# Fitting a nanobody to a DUF4440 protein from Rhizorhabdus

A surface that mixes charged, polar and greasy groups poses a double problem: a binder must cover the nonpolar patches without leaving buried polar groups unpaired. This site, on a DUF4440 domain-containing protein from Rhizorhabdus, presented that mixture across a helix, strands and loops. Every structure and binding effect described here was calculated, not measured.

Target sequence: MDEQSLIAAEHRRRRLSVEGDAAGLEAMMADGFYYAHLNGLTDDRESYLARIRAGEVHYTTMTAHDLDAHLIGSAGWIRGVSRVGYRRPDTGEEGLAETLFLSVWAHEDGGWRIAAYASTQLPAQG

Starting nanobody: DVQLQASGGGSVQAGGSLRLSCVASQNLDNFLSLGWYRQVPGSQRERVALIFEVQAFYAGSVEGRFTISRDNAKNSIYLQMNNLKPEDSAVYYCRASYKGDYWGQGTQVTVSS

In silico complex, binder last:
Amino acid sequence: MDEQSLIAAEHRRRRLSVEGDAAGLEAMMADGFYYAHLNGLTDDRESYLARIRAGEVHYTTMTAHDLDAHLIGSAGWIRGVSRVGYRRPDTGEEGLAETLFLSVWAHEDGGWRIAAYASTQLPAQG
Amino acid sequence: DVQLQASGGGSVQAGGSLRLSCVASQNLDNFLSLGWYRQVPGSQRERVALIFEVQAFYAGSVEGRFTISRDNAKNSIYLQMNNLKPEDSAVYYCRASYKGDYWGQGTQVTVSS
């Protein structure tokens, strides 16, 4: 396990989210999964997957840039900028949002599983 | 249990404005998603505007004309609709969601040529 495999796991999680692949996401989520939203509300593993299965938000993009990955023991974390796009099914891209993010991962059973995700607003640009 | 009460619909000439209101029975900070949807008879309900987390998103057909906002002190979600077109005529529904999914009863908007 190395930093490049951790970065690849973050990109794979984002691809699965765009595809709406709840089964693929479930397979790479830790049992104690924790997702903190910008508004202070949280999801656990079950409530996050339920939102993906319901298709509440139809993602067009979910990319990340300015990534730094760090390993400690069998765990790792990534910080960076997340860029998420949404659209209606019958139109093109509706808008984009960028946030600072932190994701925390555990290396288990020969693969990376996401254990936590949190995001916060970027600094205001005058 | 969560109740949403929509109001503010009515009839207006093309180019006019309306402001829809939706009062929730709970604090709006209890919801991850707050939005407005619309439906014409025989069609699927379509999303018009959404506050997800802290960001507002709009359908392309209403971008620049509609604004979603919220007032936490009044437990209220608003949709300001400017430059209304006949194509905007529909029943408008507010929605609030966090682990559960709750809908207002709808308010009719009618835009005449």

Numbering is sequential along each chain, not by an antibody scheme. All swaps were in the nanobody's binding loops (CDRs), and residues not marked as the target's are the nanobody's. Each mutant was built from and compared with the current lead, initially the starting design.

## Leu50 to Met, Ser97 to Tyr

Leu50 in CDR2 grazed target Val57, and Ser97 in CDR3 grazed target Glu56. The mutant was predicted to bind more tightly and became the current lead. Met50 brushed both target residues, while Tyr97 packed on target Arg51 and Glu56, although Leu32 left that arginine. The ring's added surface may have helped, but neither swap was tested alone.

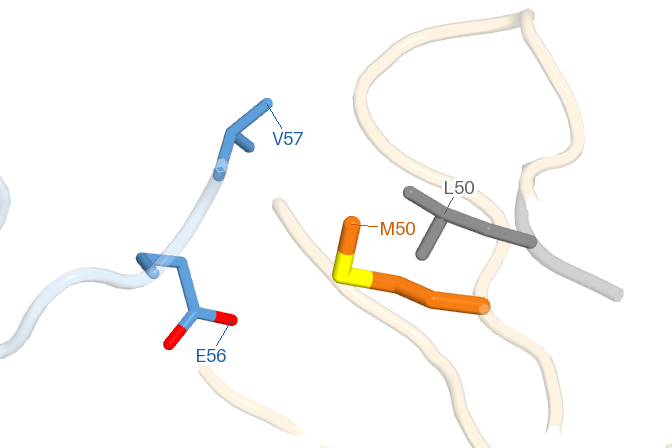
Leu50 to Met beside target Glu56 and Val57, with the old side chain gray, the new orange and target residues blue. Throughout, dashed lines are the polar contacts of just the one model drawn; the text counts only contacts that most of the models share.

## Gln55 to Pro, Lys99 to Arg

Gln55 in CDR2 skimmed target Leu96 and Ala97; Lys99 in CDR3 rested on target Ser47. Predicted binding was much weaker. The pose shifted, with Arg99 adding hydrogen bonds to target Thr42 and Pro55 making no lasting contact. Proline's restricted backbone may have distorted CDR2.

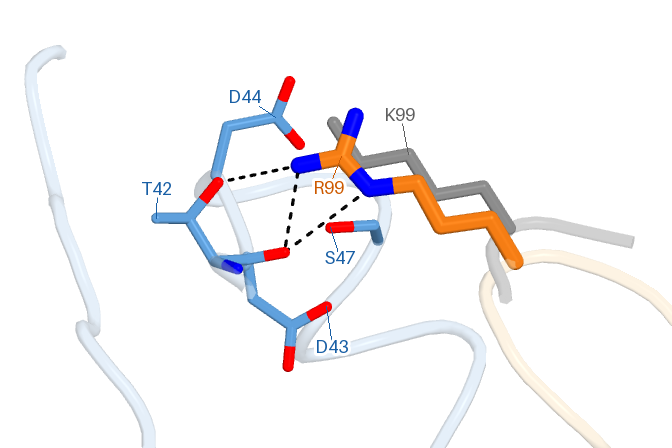
Lys99 to Arg near target Thr42 and Ser47.

## Met50 to Leu, Phe52 to Tyr, Gln55 to Ser

Met50 and Gln55 made only glancing contacts, whereas Phe52 in CDR2 packed on target Arg51 and Val57. The calculation disfavored this combination. Tyr52 hydrogen-bonded to target Arg51 and reached target Tyr86, but Leu50 lost target Val57 and Ser55 had no steady partner. Those small losses offered only a tentative explanation.

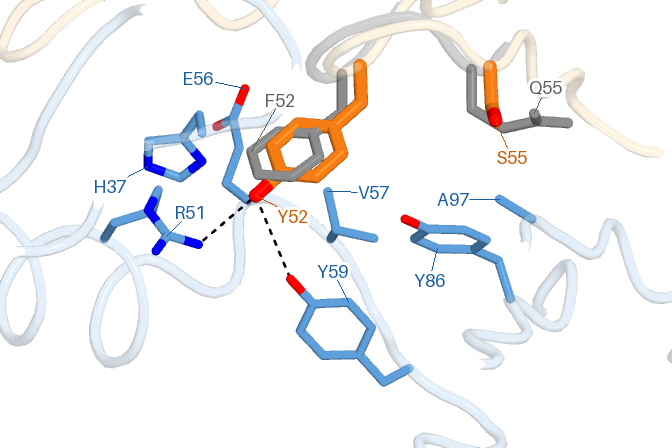
Phe52 to Tyr and Gln55 to Ser, with target Arg51, Val57, Tyr86 and Ala97.

## Asp29 to Asn, Leu32 to Gly

In CDR1, Asp29 brushed target Leu41 and Leu32 lay against target His37. The pair was predicted to be strongly deleterious, and no reliable complex emerged. Glycine may have both removed packing and loosened the loop.

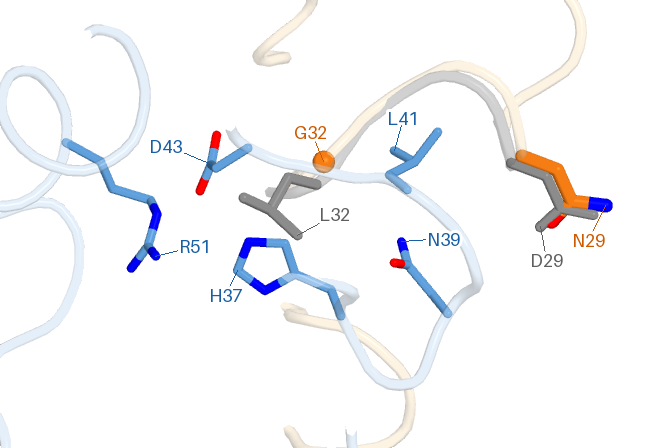
Leu32 to Gly and Asp29 to Asn, overlaid on the earlier pose near target His37 and Leu41.

## Met50 to Leu, Gln55 to Ser

Met50 lightly touched target Glu56 and Val57, as Gln55 did target Leu96 and Ala97. This mutant was predicted to bind more weakly. Neither shorter side chain kept a steady contact, suggesting that even light touches mattered.

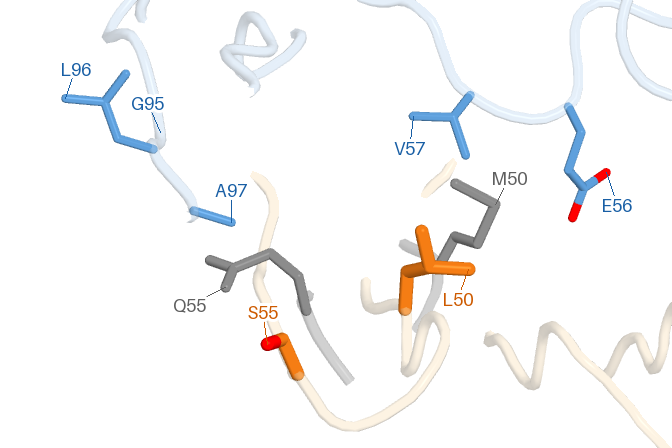
Gln55 to Ser and Met50 to Leu, with target Glu56, Val57, Leu96 and Ala97.

## Met50 to Leu, Gln55 to Phe, Tyr98 to Gly

Alongside the two lightly engaged CDR2 residues, this mutant changed Tyr98 in CDR3, which packed on target Leu41 and Thr42 and hydrogen-bonded to the latter's backbone. Predicted binding was far weaker, with no dependable pose. Losing the tyrosine was a plausible cause, though not an isolated one.

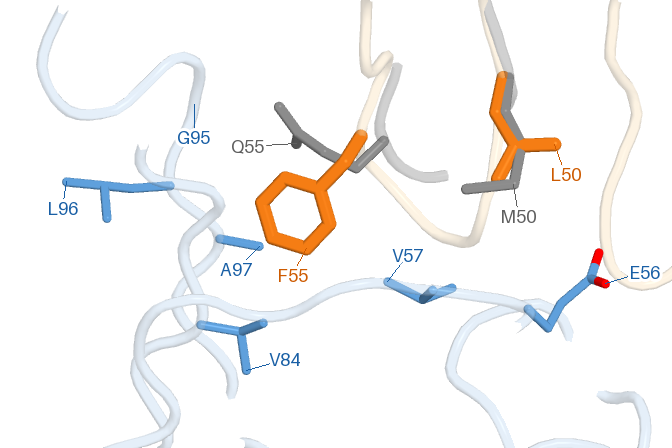
Gln55 to Phe and Met50 to Leu, overlaid on the earlier pose near target Val57 and Leu96.

## Met50 to Leu, Phe52 to Tyr

Met50 and Phe52 both touched target Val57, and Phe52 also met target Arg51. The swaps were predicted to be deleterious. Tyr52 hydrogen-bonded to target Arg51 and Tyr59, while Leu50 only skimmed target Glu56. Leu50 had recurred in several disfavored mutants, hinting that flexible, unbranched methionine fitted better.

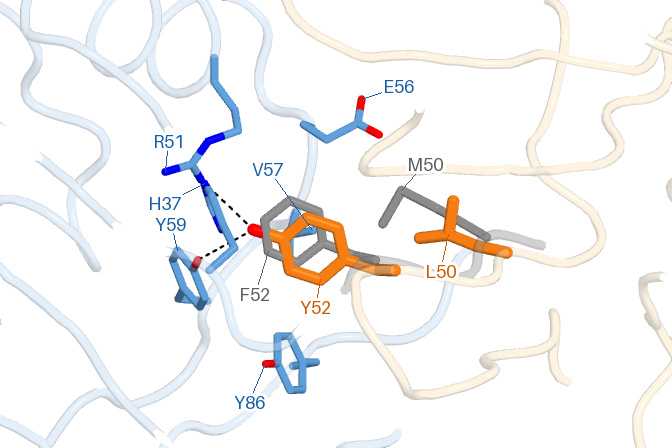
Phe52 to Tyr and Met50 to Leu, with target Arg51, Glu56, Val57 and Tyr59.

## Phe52 to Tyr, Val54 to Ile, Phe57 to His

These CDR2 residues packed, respectively, on target Arg51 and Val57, target Leu38, and target Tyr86. The calculation favored the mutant, and all three swaps entered the current lead. Tyr52 hydrogen-bonded to target Arg51, Ile54 extended to target Asn39 and Gln121, and His57 hydrogen-bonded to target Glu94; Tyr97 lost target Arg51. Rings offering polar groups as well as packing probably suited this mixed surface, though the credit could not be divided.

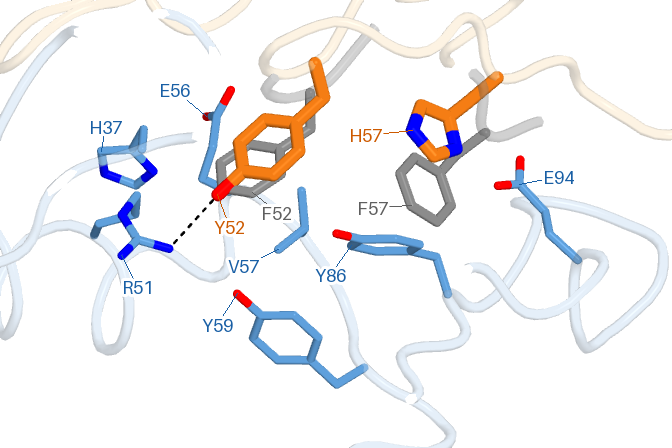
Phe52 to Tyr and Phe57 to His, with target Arg51, Tyr86 and Glu94.

## Tyr52 to Phe, His57 to Asn

Tyr52 and His57 packed on target Tyr86 and hydrogen-bonded to target Arg51 and Glu94, respectively. The mutant was predicted to bind much more weakly. Both bonds vanished in a shifted pose, as did that between Ser33 and target Glu56. Asn57 reached the backbone of target Glu56, apparently poor compensation.

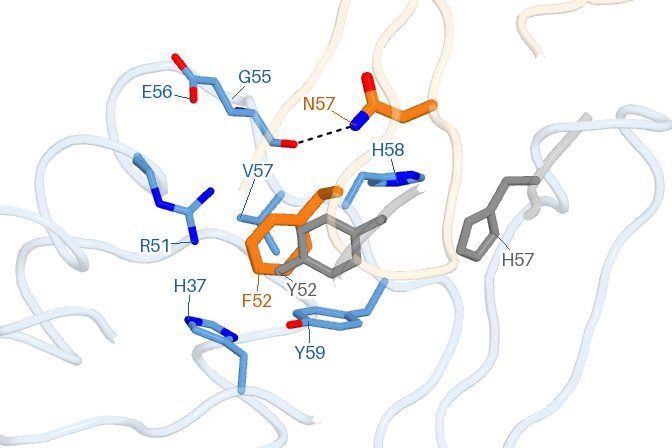
Tyr52 to Phe and His57 to Asn, with target His37, Arg51, Glu56 and Val57.

## Gln55 to Ser, Tyr97 to Ser

Gln55 grazed target Ala97, and Tyr97 packed on target Glu56. Predicted binding was stronger, making this the current lead. The nanobody repositioned: Ser55 hydrogen-bonded to the backbone of target His58 and packed on target Tyr59, while framework Arg47 bonded to the backbone of target Ala54. Ser97 had no steady contact, and Tyr52 lost its bond to target Arg51. Ser55 had found no partner in earlier mutants, so its value probably depended on the surrounding swaps and new pose.

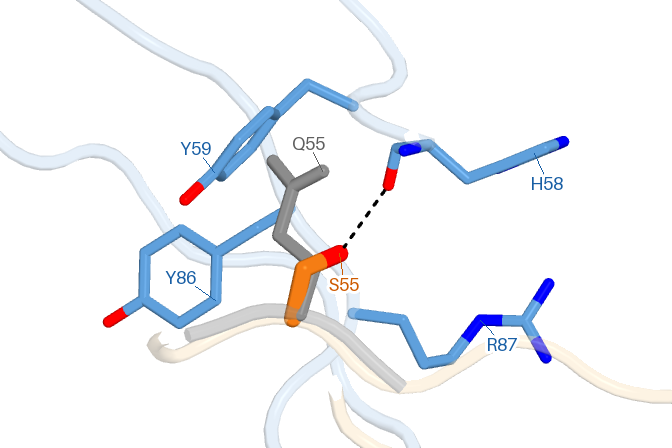
Gln55 to Ser near target His58 and Tyr59, with the old binder overlaid on the new pose.

## Ser33 to Leu, Tyr98 to Ala

Ser33 in CDR1 hydrogen-bonded to target Glu56; Tyr98 engaged target Leu41, Thr42 and Arg51. The mutant was disfavored by the calculation. Leu33 merely packed on the glutamate, and Ala98 kept only a backbone hydrogen bond to the arginine. Either loss of side-chain bonding could have been responsible.

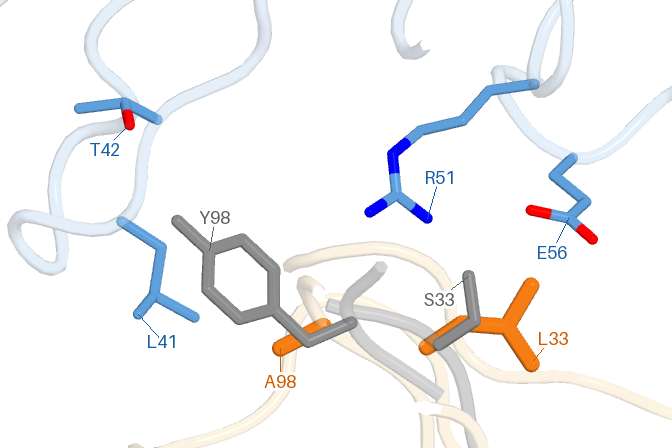
Tyr98 to Ala and Ser33 to Leu, with target Leu41, Thr42, Arg51 and Glu56.

## Ile51 to Phe, Tyr52 to Met, Ser55 to Asp

In CDR2, Ile51 met target Pro89, Tyr52 lay among target His37, Glu56, Val57 and Tyr59, and Ser55 bonded to the backbone of target His58. Predicted binding was far weaker, and the pose uncertain. Added bulk, a lost ring or a poorly accommodated charge might each have contributed.

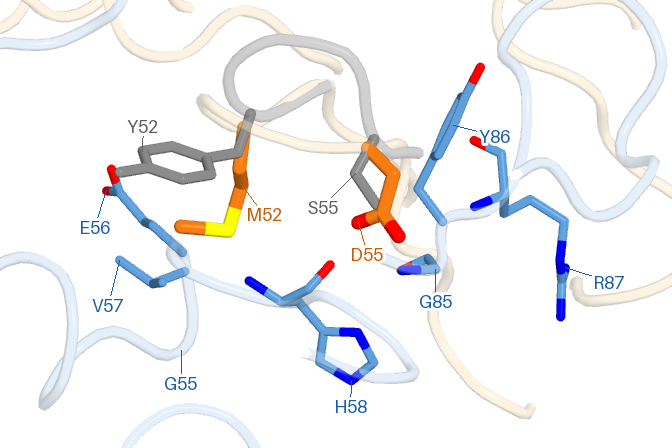
Tyr52 to Met and Ser55 to Asp, overlaid on the earlier pose near target Val57 and His58.

## Phe31 to Asp, Tyr98 to Leu

Phe31 in CDR1 brushed target Asn39 and Leu41, while Tyr98 packed and hydrogen-bonded at target Thr42. These swaps were predicted to be highly deleterious, leaving no trustworthy pose. Leucine lacked the hydroxyl, and aspartate may have placed charge beside a greasy patch.

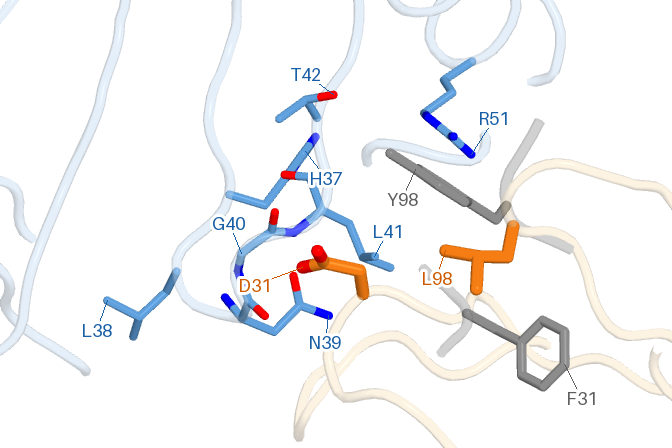
Tyr98 to Leu and Phe31 to Asp, overlaid on the earlier pose near target Asn39, Leu41 and Thr42.

## Ser55 to Val, Ala56 to Ser, His57 to Tyr

Ser55 and His57 hydrogen-bonded to target His58, and Ala56 paired backbone to backbone with target Arg87. The calculation strongly disfavored the mutant. In the altered pose, Val55 and Ser56 lacked steady contacts, Tyr57 packed on target Tyr86, and Arg47 lost its backbone partners. The original segment probably fitted too closely to accept larger residues.

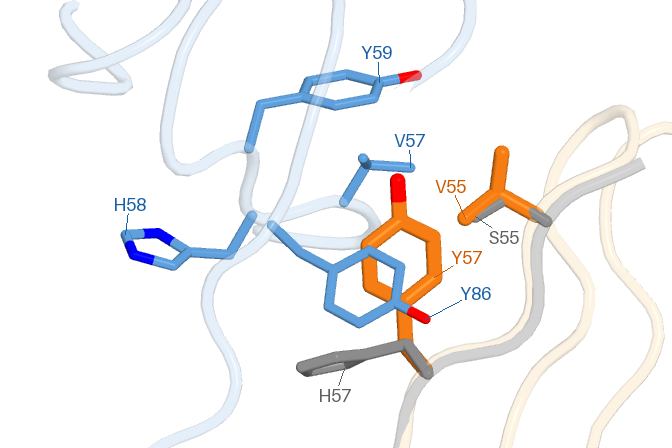
His57 to Tyr and Ser55 to Val near target His58 and Tyr86, with the old binder overlaid on the new pose.

## Tyr52 to His, Lys99 to Glu

Tyr52 packed around target Val57, while Lys99 skimmed target Thr42, Asp43, Ser47 and Arg51. Predicted binding was much weaker, without a credible pose. The smaller ring may have packed poorly, or Glu99 may have repelled target Asp43.

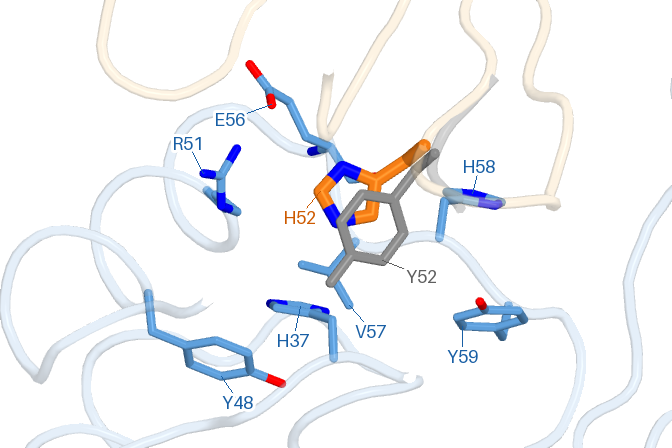
Tyr52 to His, overlaid on the earlier pose near target His37, Val57 and Tyr59.

## Arg95 to Phe, Tyr98 to Ile

Arg95 in CDR3 formed a salt bridge with target Glu56, and Tyr98 held target Leu41 and Thr42. The mutant was predicted to bind far more weakly, and could not be placed reliably. Nonpolar replacements presumably forfeited both charge pairing and hydrogen bonding.

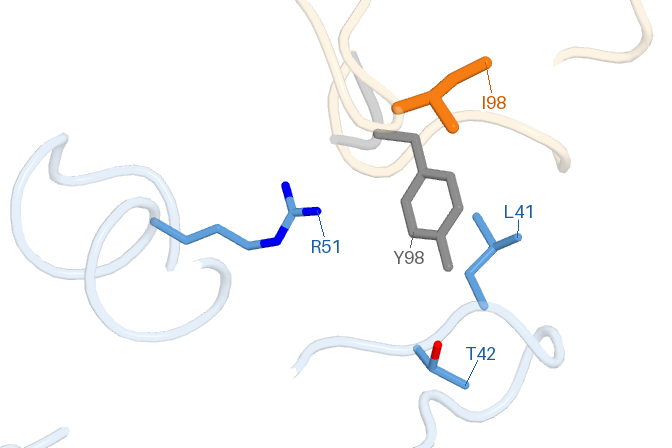
Tyr98 to Ile, overlaid on the earlier pose near target Leu41, Thr42 and Arg51.

## Tyr58 to Lys, Arg95 to His

Tyr58 in CDR2 grazed target Arg87; Arg95 paired with target Glu56. The calculation heavily disfavored these swaps. The pose moved, Lys58 brushed target Tyr86, and both position 95 and Ser33 lost target Glu56. Histidine, shorter and mostly uncharged, probably could not replace arginine.

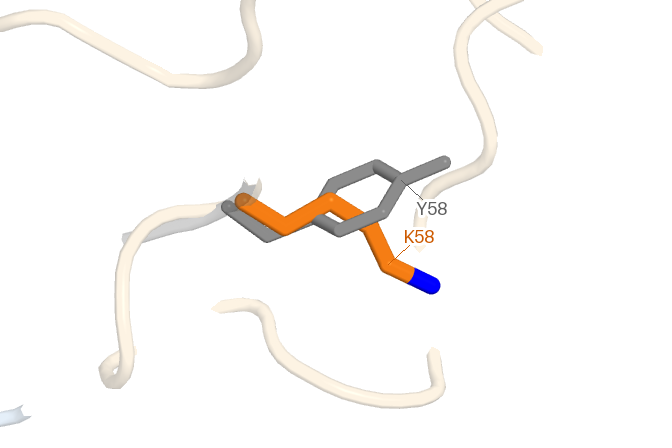
Tyr58 to Lys, with the old binder overlaid on the new pose and no target residue near enough to draw.

## What the target wanted

The best design carried Leu50 to Met, Phe52 to Tyr, Val54 to Ile, Gln55 to Ser and Phe57 to His, with position 97 back at serine. Its interface was modelled with confidence, and it was predicted to bind much more tightly than the starting nanobody.

Final nanobody: DVQLQASGGGSVQAGGSLRLSCVASQNLDNFLSLGWYRQVPGSQRERVAMIYEISAHYAGSVEGRFTISRDNAKNSIYLQMNNLKPEDSAVYYCRASYKGDYWGQGTQVTVSS

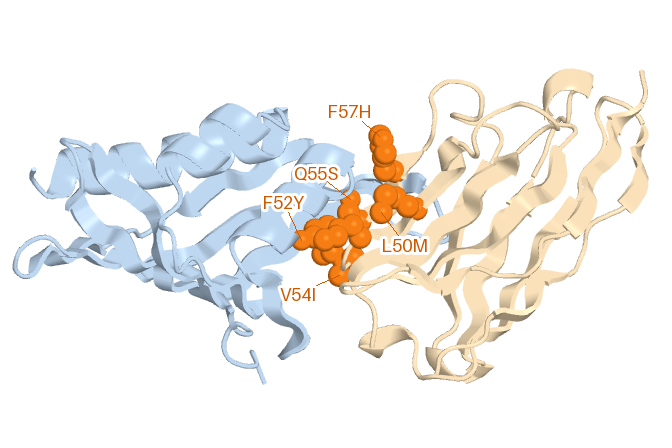
The final complex, with the target pale blue, the binder pale orange and side chains that differ from the start as orange spheres.

The predictions favored a CDR2 that combined packing with hydrogen bonding: flexible Met50 against target Glu56, aromatic Tyr52 around target Val57, nonpolar Ile54 on target Tyr59 and Tyr86, and Ser55 and His57 bonding to target His58. Small Ala56 paired with the backbone of target Arg87. The framework also took part, through Arg47, a salt bridge from Glu63 to target Arg87, and residues 67 to 69 against target Asp90.

Elsewhere, the predictions favored keeping nonpolar Leu32 on target His37, Leu41 and Arg51, the Ser33 hydroxyl and Arg95 charge at target Glu56, and the ring and hydroxyl of Tyr98 at target Leu41 and Thr42. Since swaps always came in groups, these preferences were inferences. The changes to avoid were those that stripped these side chains, enlarged residues 55 to 57, or left target Glu56 without its polar partners.